The target is glutamine amidotransferase.

Target sequence: MPSALPLAIIQFETPPEAVIDRVGEQQHWFVAALGLQPGEYVVIRPDLGEALPDACSVAAAVLSGSWAMVTDHAEWSERSAAWIRSAVEQGLPLLGVCYGHQLMAYALGGRVDDNPRGWERGLQQLEMNACSASDPLLSQLPTHFSAWLSHRQSVLQPPPGAQVLAASAQDDCQIIRYTPQALSVQFHPEFTGTIMTACLQSSQNSEISSLMAHQQEPATPLQLLQTFWHQHRQASKLA

Starting minibinder: QYYTMEDILDALSENPKLLILFVNFLNAVENDEDFSLDDPEDQAYLEKIKKIIGGVSDEDYDDFLELAQMYLDYRAQQ

Modelled complex:
Amino acid sequence: MPSALPLAIIQFETPPEAVIDRVGEQQHWFVAALGLQPGEYVVIRPDLGEALPDACSVAAAVLSGSWAMVTDHAEWSERSAAWIRSAVEQGLPLLGVCYGHQLMAYALGGRVDDNPRGWERGLQQLEMNACSASDPLLSQLPTHFSAWLSHRQSVLQPPPGAQVLAASAQDDCQIIRYTPQALSVQFHPEFTGTIMTACLQSSQNSEISSLMAHQQEPATPLQLLQTFWHQHRQASKLA
Amino acid sequence: QYYTMEDILDALSENPKLLILFVNFLNAVENDEDFSLDDPEDQAYLEKIKKIIGGVSDEDYDDFLELAQMYLDYRAQQ
Repeated sequence: MPSALPLAIIQFETPPEAVIDRVGEQQHWFVAALGLQPGEYVVIRPDLGEALPDACSVAAAVLSGSWAMVTDHAEWSERSAAWIRSAVEQGLPLLGVCYGHQLMAYALGGRVDDNPRGWERGLQQLEMNACSASDPLLSQLPTHFSAWLSHRQSVLQPPPGAQVLAASAQDDCQIIRYTPQALSVQFHPEFTGTIMTACLQSSQNSEISSLMAHQQEPATPLQLLQTFWHQHRQASKLA
Repeated sequence: QYYTMEDILDALSENPKLLILFVNFLNAVENDEDFSLDDPEDQAYLEKIKKIIGGVSDEDYDDFLELAQMYLDYRAQQ
């Protein structure tokens, strides 16, 4: 039995087949981004009826993106929202990404709906606000950085008591801190330019995809993801 | 003068901040068919992006606006 608890990768549905064929699925993107070895993680598919993990059985969880919409209230999405509320109450470290960001906000009392400014996609610029300087994770990162975005909905109202810590031009809630252990991001720290290109091309040809070859890989989002896991994989040794 | 998308891309390739601005501009144009550099709300949106990027000189921003208008002119001819 390993001495450290695994990371739970909560994966919501799969990408379109064209994306899978080129770059795989959300679980593969997190595994690559974090350099995870077999035995260091478990994958949970609530959309296939799999049970969400007991909070005590995992060191932390990441909640993936999805091509689904939080506002559709799919059965697996509502069950996952209930699990998020329980996991947060129990102090399980959580990082929500894109759909997972929206689902966490929704679960904890926020409001999610269509982004009033439309689809935000490609390499976008984010700015952290002054409150980020005291955040235990974000204080280690640059306050201006680029990130891969691809979303049609956004958090229009954060949960009461949550801290909004970053914005883009199109979305005021790019980073939300809910508790010392729980945060979420609208952008994709697990994406590479290759993954972003595959996603853009699968939905429609756009001139944005032609610019991807000239874009540099953003560093700060990956650093955020890696720091989250590093901080919380060590916490099981301190208890 | 006739400009192509390749001409615009060539001009952008040497300046990462202009490229980022242009991607944001394209995203805005794809979301709003009536987007115009003469519209004060659209101007304010682009100025917001400029501020978030940080370190975009007035000269670089003027260069971006020129490229953005070239793109809109190109698109209108298609």

Every structure here, like every gain, loss or unchanged result, is computed rather than measured.

Trial 1 is Lys51Arg, on helix 3 of the binder, where the lysine has no consistent contact with the target. The result is a predicted gain. Arg51 forms a salt bridge with target Glu127, probably because its broad guanidinium group engages that carboxylate more readily than lysine's amine. This variant becomes the reference, the running best on which trials are built and against which they are compared.

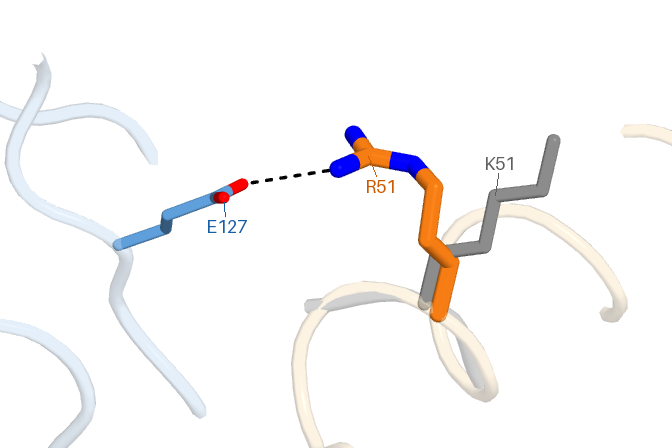
Lys51Arg beside target Glu127, with the old side chain in gray, the new one in orange and target residues in blue. Throughout, dashed lines are the polar contacts of just the one model drawn; the text goes by what most predictions agree on, which may be fewer bonds.

Trial 2, Leu19Ser, replaces a helix 2 leucine lying against target Leu211, His214 and Gln215. The predicted effect is neutral, and the reference stays. Serine only grazes Leu211 and Gln215, but binder Leu12 and Phe22 now lean on target Leu211, which may make up for the missing leucine.

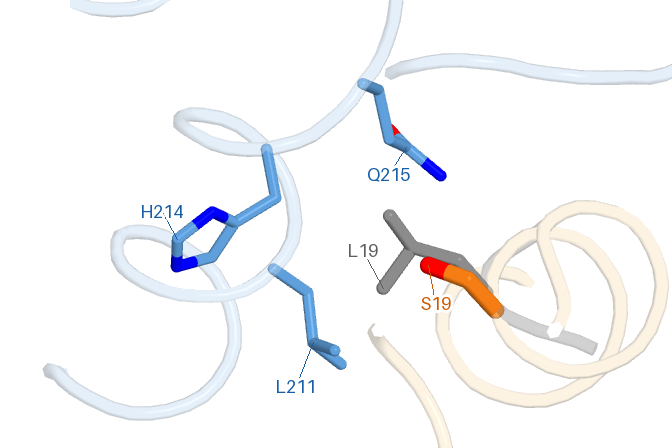
Leu19Ser with target Leu211, His214 and Gln215.

Trial 3, Leu19Phe/Arg51Glu, changes that same leucine along with the arginine paired with target Glu127. It is predicted to diminish binding and is dropped. Phe19 still meets target Leu211 and Gln215 but not His214, while Glu51 finds no lasting partner. Placing an acid near Glu127 is a plausible cause, though the two substitutions cannot be separated.

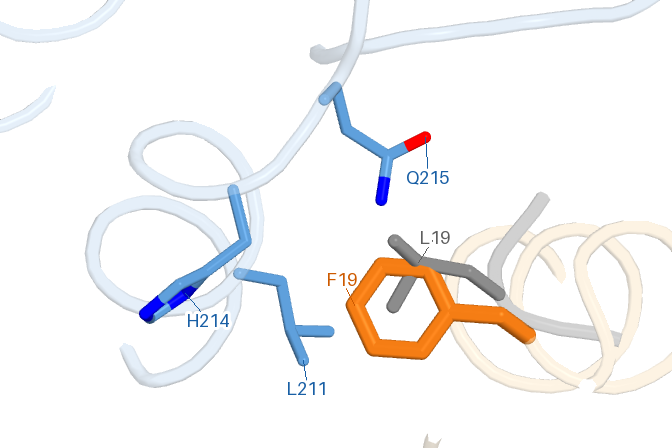
Leu19Phe with target Leu211, His214 and Gln215.

Trial 4 is Asn31Gln. This helix 2 asparagine hydrogen bonds to a target loop, at Arg121 and the backbone of Arg117 and Trp119, and rests against Gly118. The predicted effect is negative. Glutamine retains only the Gly118 and Trp119 contacts, suggesting that one extra methylene carries the amide out of register with its other partners.

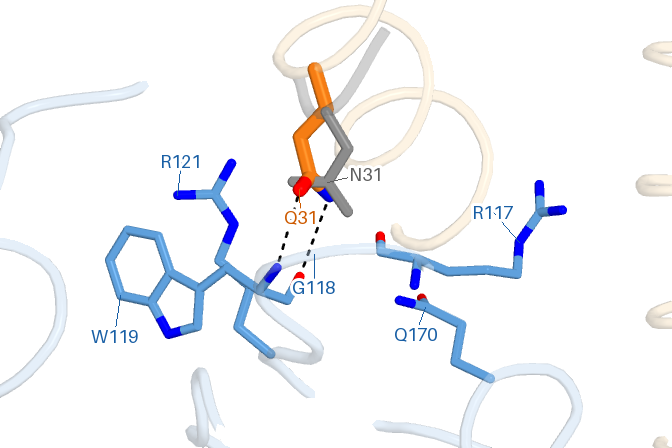
Asn31Gln with target Arg117, Gly118, Trp119, Arg121 and Gln170.

Trial 5, Leu9Glu, puts a charge on helix 1 where leucine touches target Leu211. Predicted binding is essentially unchanged, so the variant is not kept. Glu9 still contacts Leu211 and adds a hydrogen bond to target Ser210, which may just offset the cost of partly shielding a carboxylate from water.

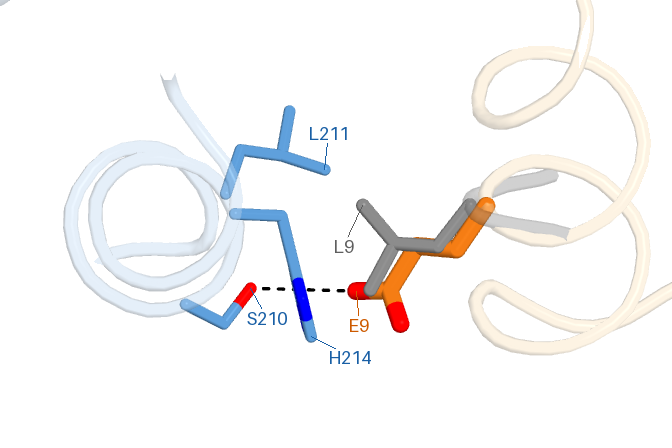
Leu9Glu near target Ser210, Leu211 and His214.

Trial 6 combines Leu12Met/Leu19Tyr/Lys48Trp/Ile49Phe. Binder Leu12 skims target Leu211, and Leu19 covers target Leu211, His214 and Gln215. On helix 3, Lys48 and Ile49 both touch target Ala169, and the lysine also hydrogen bonds to its backbone. There is a large predicted loss, and the binder can no longer be placed reliably. Two bulky aromatics may crowd the Ala169 loop, but no single substitution can be blamed.

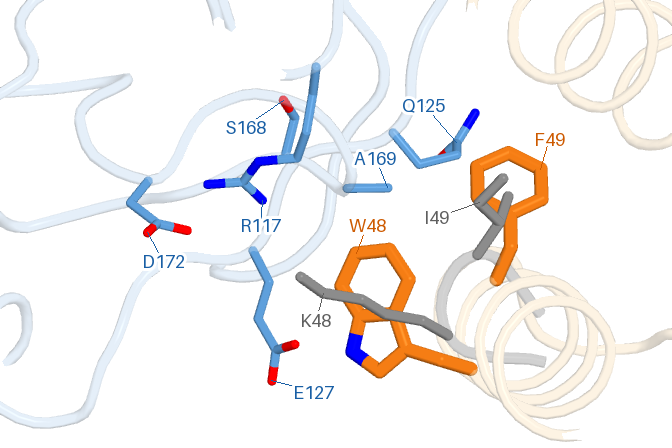
Lys48Trp and Ile49Phe with target residues including Arg117, Ser168, Ala169 and Asp172.

Trial 7 is Phe22His/Ile52His. Phe22, on helix 2, brushes target Leu211, while Ile52, on helix 3, sits against target Gln125, Leu126 and Ala169. The prediction hardly moves, and the reference stands. His22 remains peripheral, and His52 shifts onto target Ser168 and Ala169. A new salt bridge between binder Asp42 and target Arg117 may help balance the lost strand contacts.

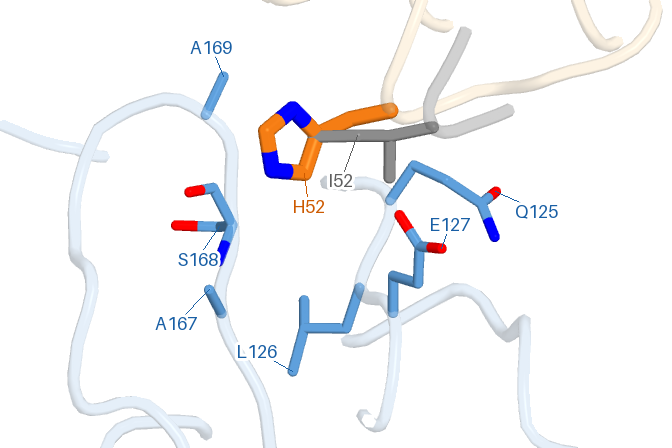
Ile52His with target residues including Gln125, Leu126, Ser168 and Ala169.

Trial 8, Tyr45Lys, replaces a helix 3 ring that rests on target Ala169. It is predicted to destabilize the complex severely, leaving no trustworthy bound model. Possibly the loop needs that flat surface, or a positive charge is unwelcome near target Arg117.

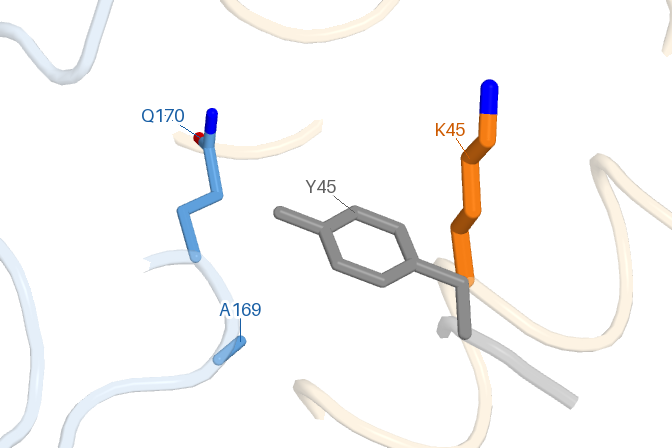
Tyr45Lys beside target Ala169 and Gln170.

Trial 9, Ile52Ser, returns to the isoleucine on target Gln125, Leu126 and Ala169. The outcome is a predicted loss. Serine makes only glancing contact with target Gln125 and His144. Since histidine is tolerated in trial 7, the likelier problem is too little side chain to fill the site, more than polarity itself.

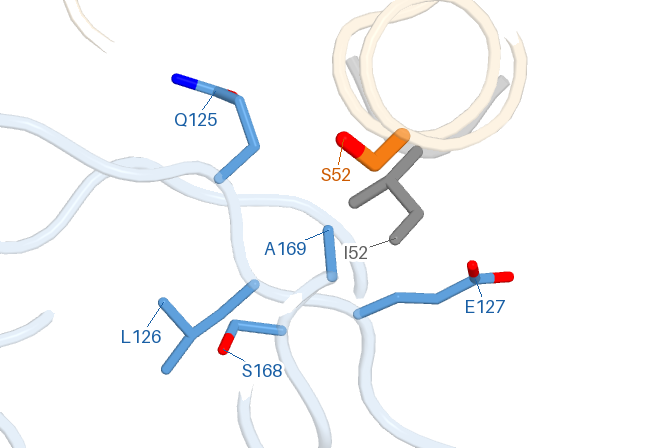
Ile52Ser with target Gln125, Leu126, Glu127, Ser168 and Ala169.

Trial 10 is Leu9Tyr/Leu12Ile/Val23Lys/Arg51Lys. The first three positions touch target Leu211, Leu12 only lightly, and Arg51 pairs with target Glu127. No net change is predicted, and nothing is carried forward. Tyr9 keeps its contact, whereas Ile12 and Lys51 disengage. From helix 2, Lys23 lies along target Leu211 and Gln215, hydrogen bonding to both, in Leu211's case through the backbone. These bonds, plus new ones from binder Glu41 and Asp42 to target Arg117, may compensate for the lost salt bridge.

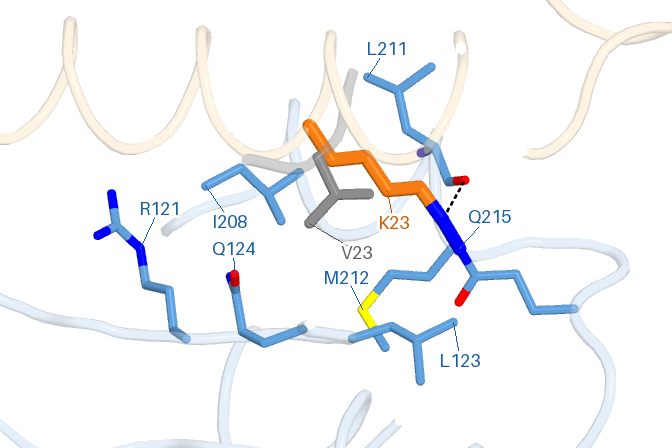
Val23Lys with target residues including Ile208, Leu211, Met212 and Gln215.

Trial 11, Tyr71Leu, alters a helix 4 tyrosine that both lies against and hydrogen bonds to target Glu207. The predicted effect is strongly negative, with no dependable binding arrangement. Leucine cannot form that bond and may fit poorly beside the acid, but there are no new contacts to confirm either explanation.

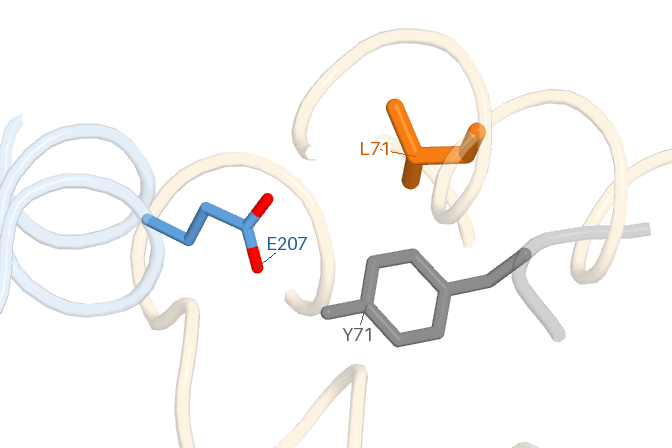
Tyr71Leu, overlaid on the reference pose, beside target Glu207.

Trial 12 is Ser13Leu, at a helix 1 serine that scarcely reaches target His214. It is predicted to boost binding and becomes the reference. Leu13 now sits against His214, and a larger nonpolar side chain covering the histidine is the likely benefit. Binder Leu12 and Phe22 also settle onto target Leu211, and binder Glu30 gains a hydrogen bond to target Asn205.

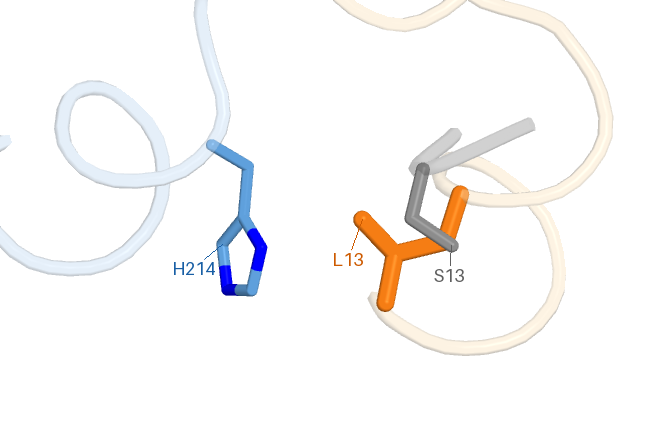
Ser13Leu beside target His214.

Trial 13, Leu13Asp/Lys48Ser/Arg51Glu/Ile52Ser, changes the residues that contact, respectively, target His214, Ala169, Glu127, and the patch of Gln125, Leu126, Ser168 and Ala169. The predicted loss is large, and no credible complex emerges. Ile52Ser is already unfavorable alone, and removing more packing while reversing the charge facing Glu127 probably compounds the damage.

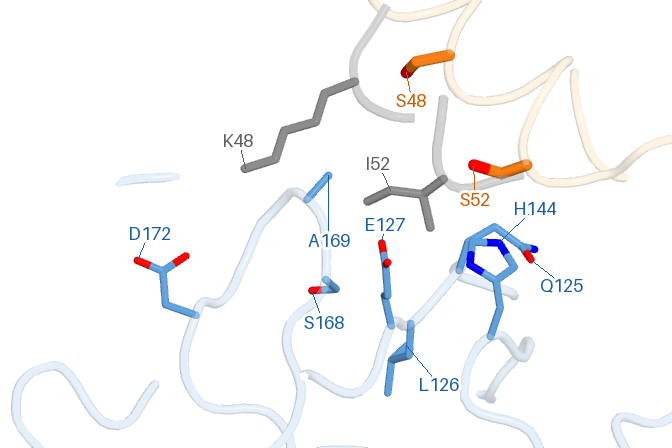
Ile52Ser and Lys48Ser with target residues including Gln125, Leu126, Ala169 and Asp172.

Trial 14 is Leu9Glu/Val23Met/Asn24Gly/Lys48Arg. Leu9 and Val23 touch target Leu211, Asn24 on helix 2 hydrogen bonds to target Gln124, and Lys48 holds target Ala169. The set is predicted to stabilize the complex, and all four substitutions enter the reference. Glu9 again bonds to target Ser210, Met23 spans target Ile208, Leu211 and Gln215, and Gly24 gives up the Gln124 bond. Arg48, though close to the positive charge of target Arg117, hydrogen bonds to the target backbone at Ser168 and Ala169 and forms a salt bridge with Asp172. Arginine's extra donors and methionine's reach are plausible contributors, but only Leu9Glu has been tried alone, with a neutral result.

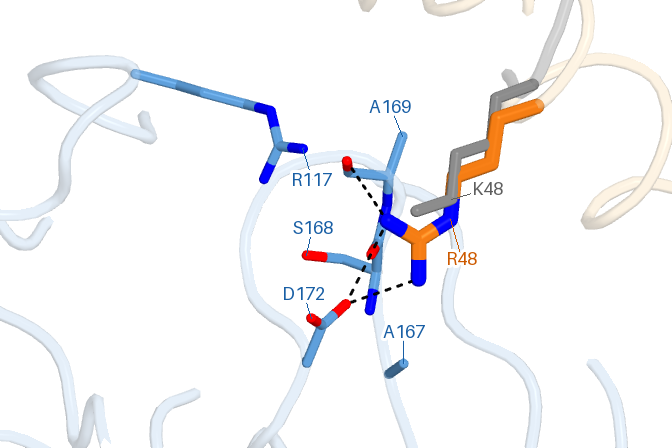
Lys48Arg with target Arg117, Ala167, Ser168, Ala169 and Asp172.

Trial 15 is Ile20Gln/Ile52Val. Ile20, on helix 2, rests on target Gln125, and Ile52 now touches target Gln125, Leu126, Glu127, Ser168 and Ala169. The predicted effect is positive, so the reference takes both substitutions. Gln20 keeps its packing and adds a hydrogen bond to Gln125. Val52 retains Gln125, Leu126 and Ser168, and the binder backbone at positions 52 and 53 now bonds to target His144. An amide may suit the polar strand while valine lets helix 3 sit closer, though their shares are unknown.

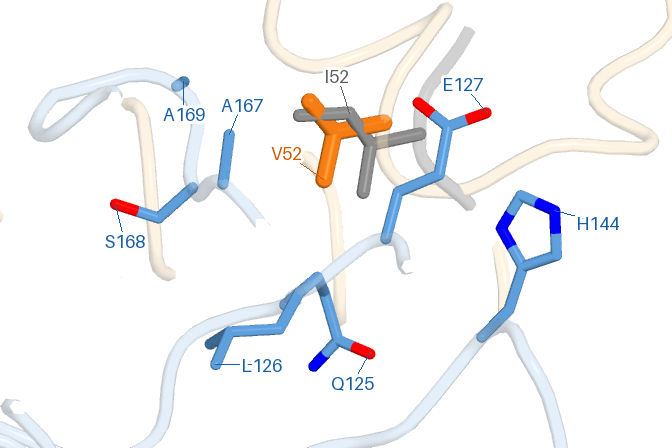
Ile52Val with target residues including Gln125, Leu126, His144 and Ser168.

Trial 16, Leu18Thr, changes a helix 2 residue with no persistent target contact. It is predicted to diminish binding sharply, and the binder's placement becomes uncertain. Interface contacts do not explain this. Threonine is smaller, beta-branched and less suited to helices, so it may disturb the binder's own fold.

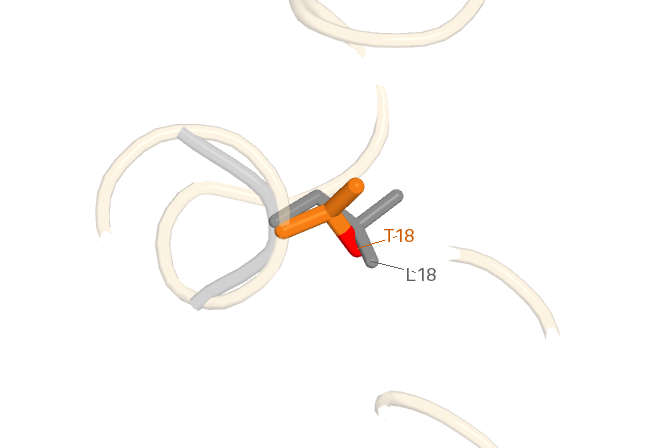
Leu18Thr overlaid on the reference pose, with no target residue close enough to draw.

Trial 17, Tyr71Ala, revisits the helix 4 tyrosine, which in this reference touches target Glu207 without a hydrogen bond. The predicted effect is neutral, and tyrosine stays. Ala71 loses the contact, so the ring appears dispensable here. The contrast with Tyr71Leu could reflect leucine's particular shape or the substitutions accumulated since then.

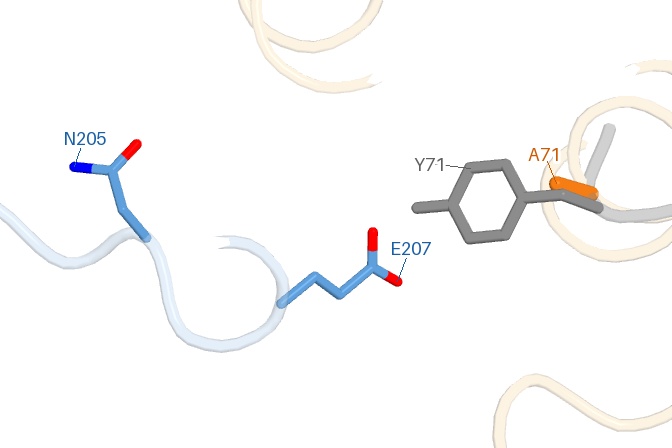
Tyr71Ala near target Asn205 and Glu207.

Trial 18, Asp42Ser, replaces a helix 3 aspartate that forms a salt bridge with target Arg117. Predicted binding stays about level, and the reference is retained. Ser42 has no regular partner, while binder Tyr45 gains a hydrogen bond to target Gln170. That bond may compensate, or the salt bridge may simply contribute little.

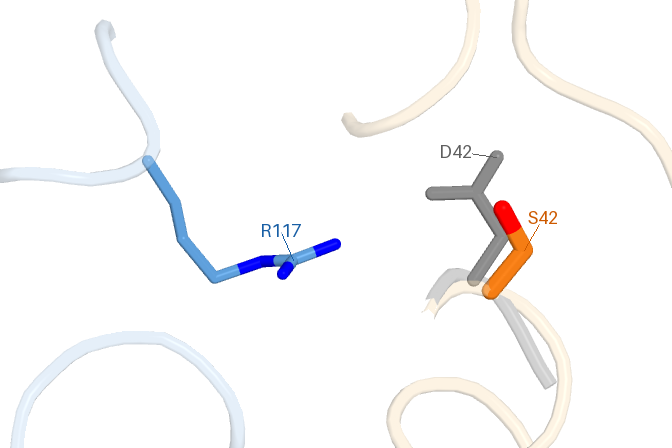
Asp42Ser beside target Arg117.

The best design overall is the one from trial 15, a large predicted gain over the start with a confidently modelled interface. It carries Leu9Glu/Ser13Leu/Ile20Gln/Val23Met/Asn24Gly/Lys48Arg/Lys51Arg/Ile52Val.

Final sequence: QYYTMEDIEDALLENPKLLQLFMGFLNAVENDEDFSLDDPEDQAYLERIKRVIGGVSDEDYDDFLELAQMYLDYRAQQ

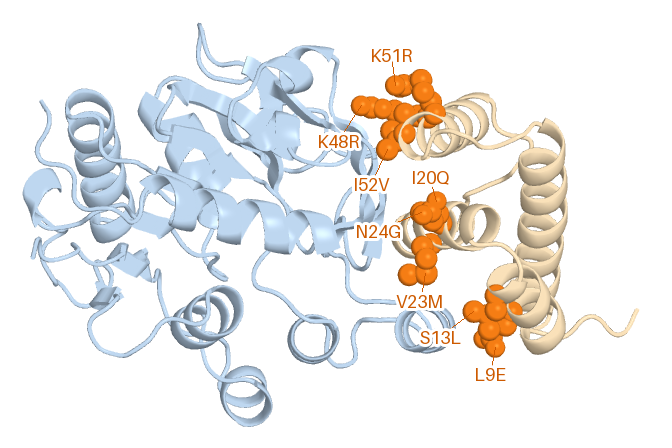
The whole final complex, with the target in pale blue, the binder in pale orange and side chains that differ from the start as orange spheres.

The predictions favor mostly nonpolar cover for the target helix bearing Ile208, Leu211 and His214, supplied by binder Leu12, Leu13, Leu19, Met23 and Leu26. Leucine at 13 helps by itself, while positions 9 and 19 tolerate polar residues. The target loop from Arg117 to Arg121 appears to need closely fitted hydrogen bonds, which come from the short amides of binder Asn27 and Asn31.

Around target Ala169 and the Gln125 strand, the predictions favor binder Tyr45 and enough side chain at 52 to pack, such as isoleucine or valine. Binder Arg48 facing target Asp172, and Gln20 facing target Gln125, are supported only as parts of combinations. Binder Arg51 gives an early predicted gain, although its salt bridge to target Glu127 is not among the final model's contacts.

The changes to avoid, by these predictions, are lengthening binder Asn31, lysine at 45, serine at 52 and leucine at 71, and less certainly an acid at 51 or paired aromatics at 48 and 49. They also favor keeping binder Leu18, even though it has no steady hold on the target.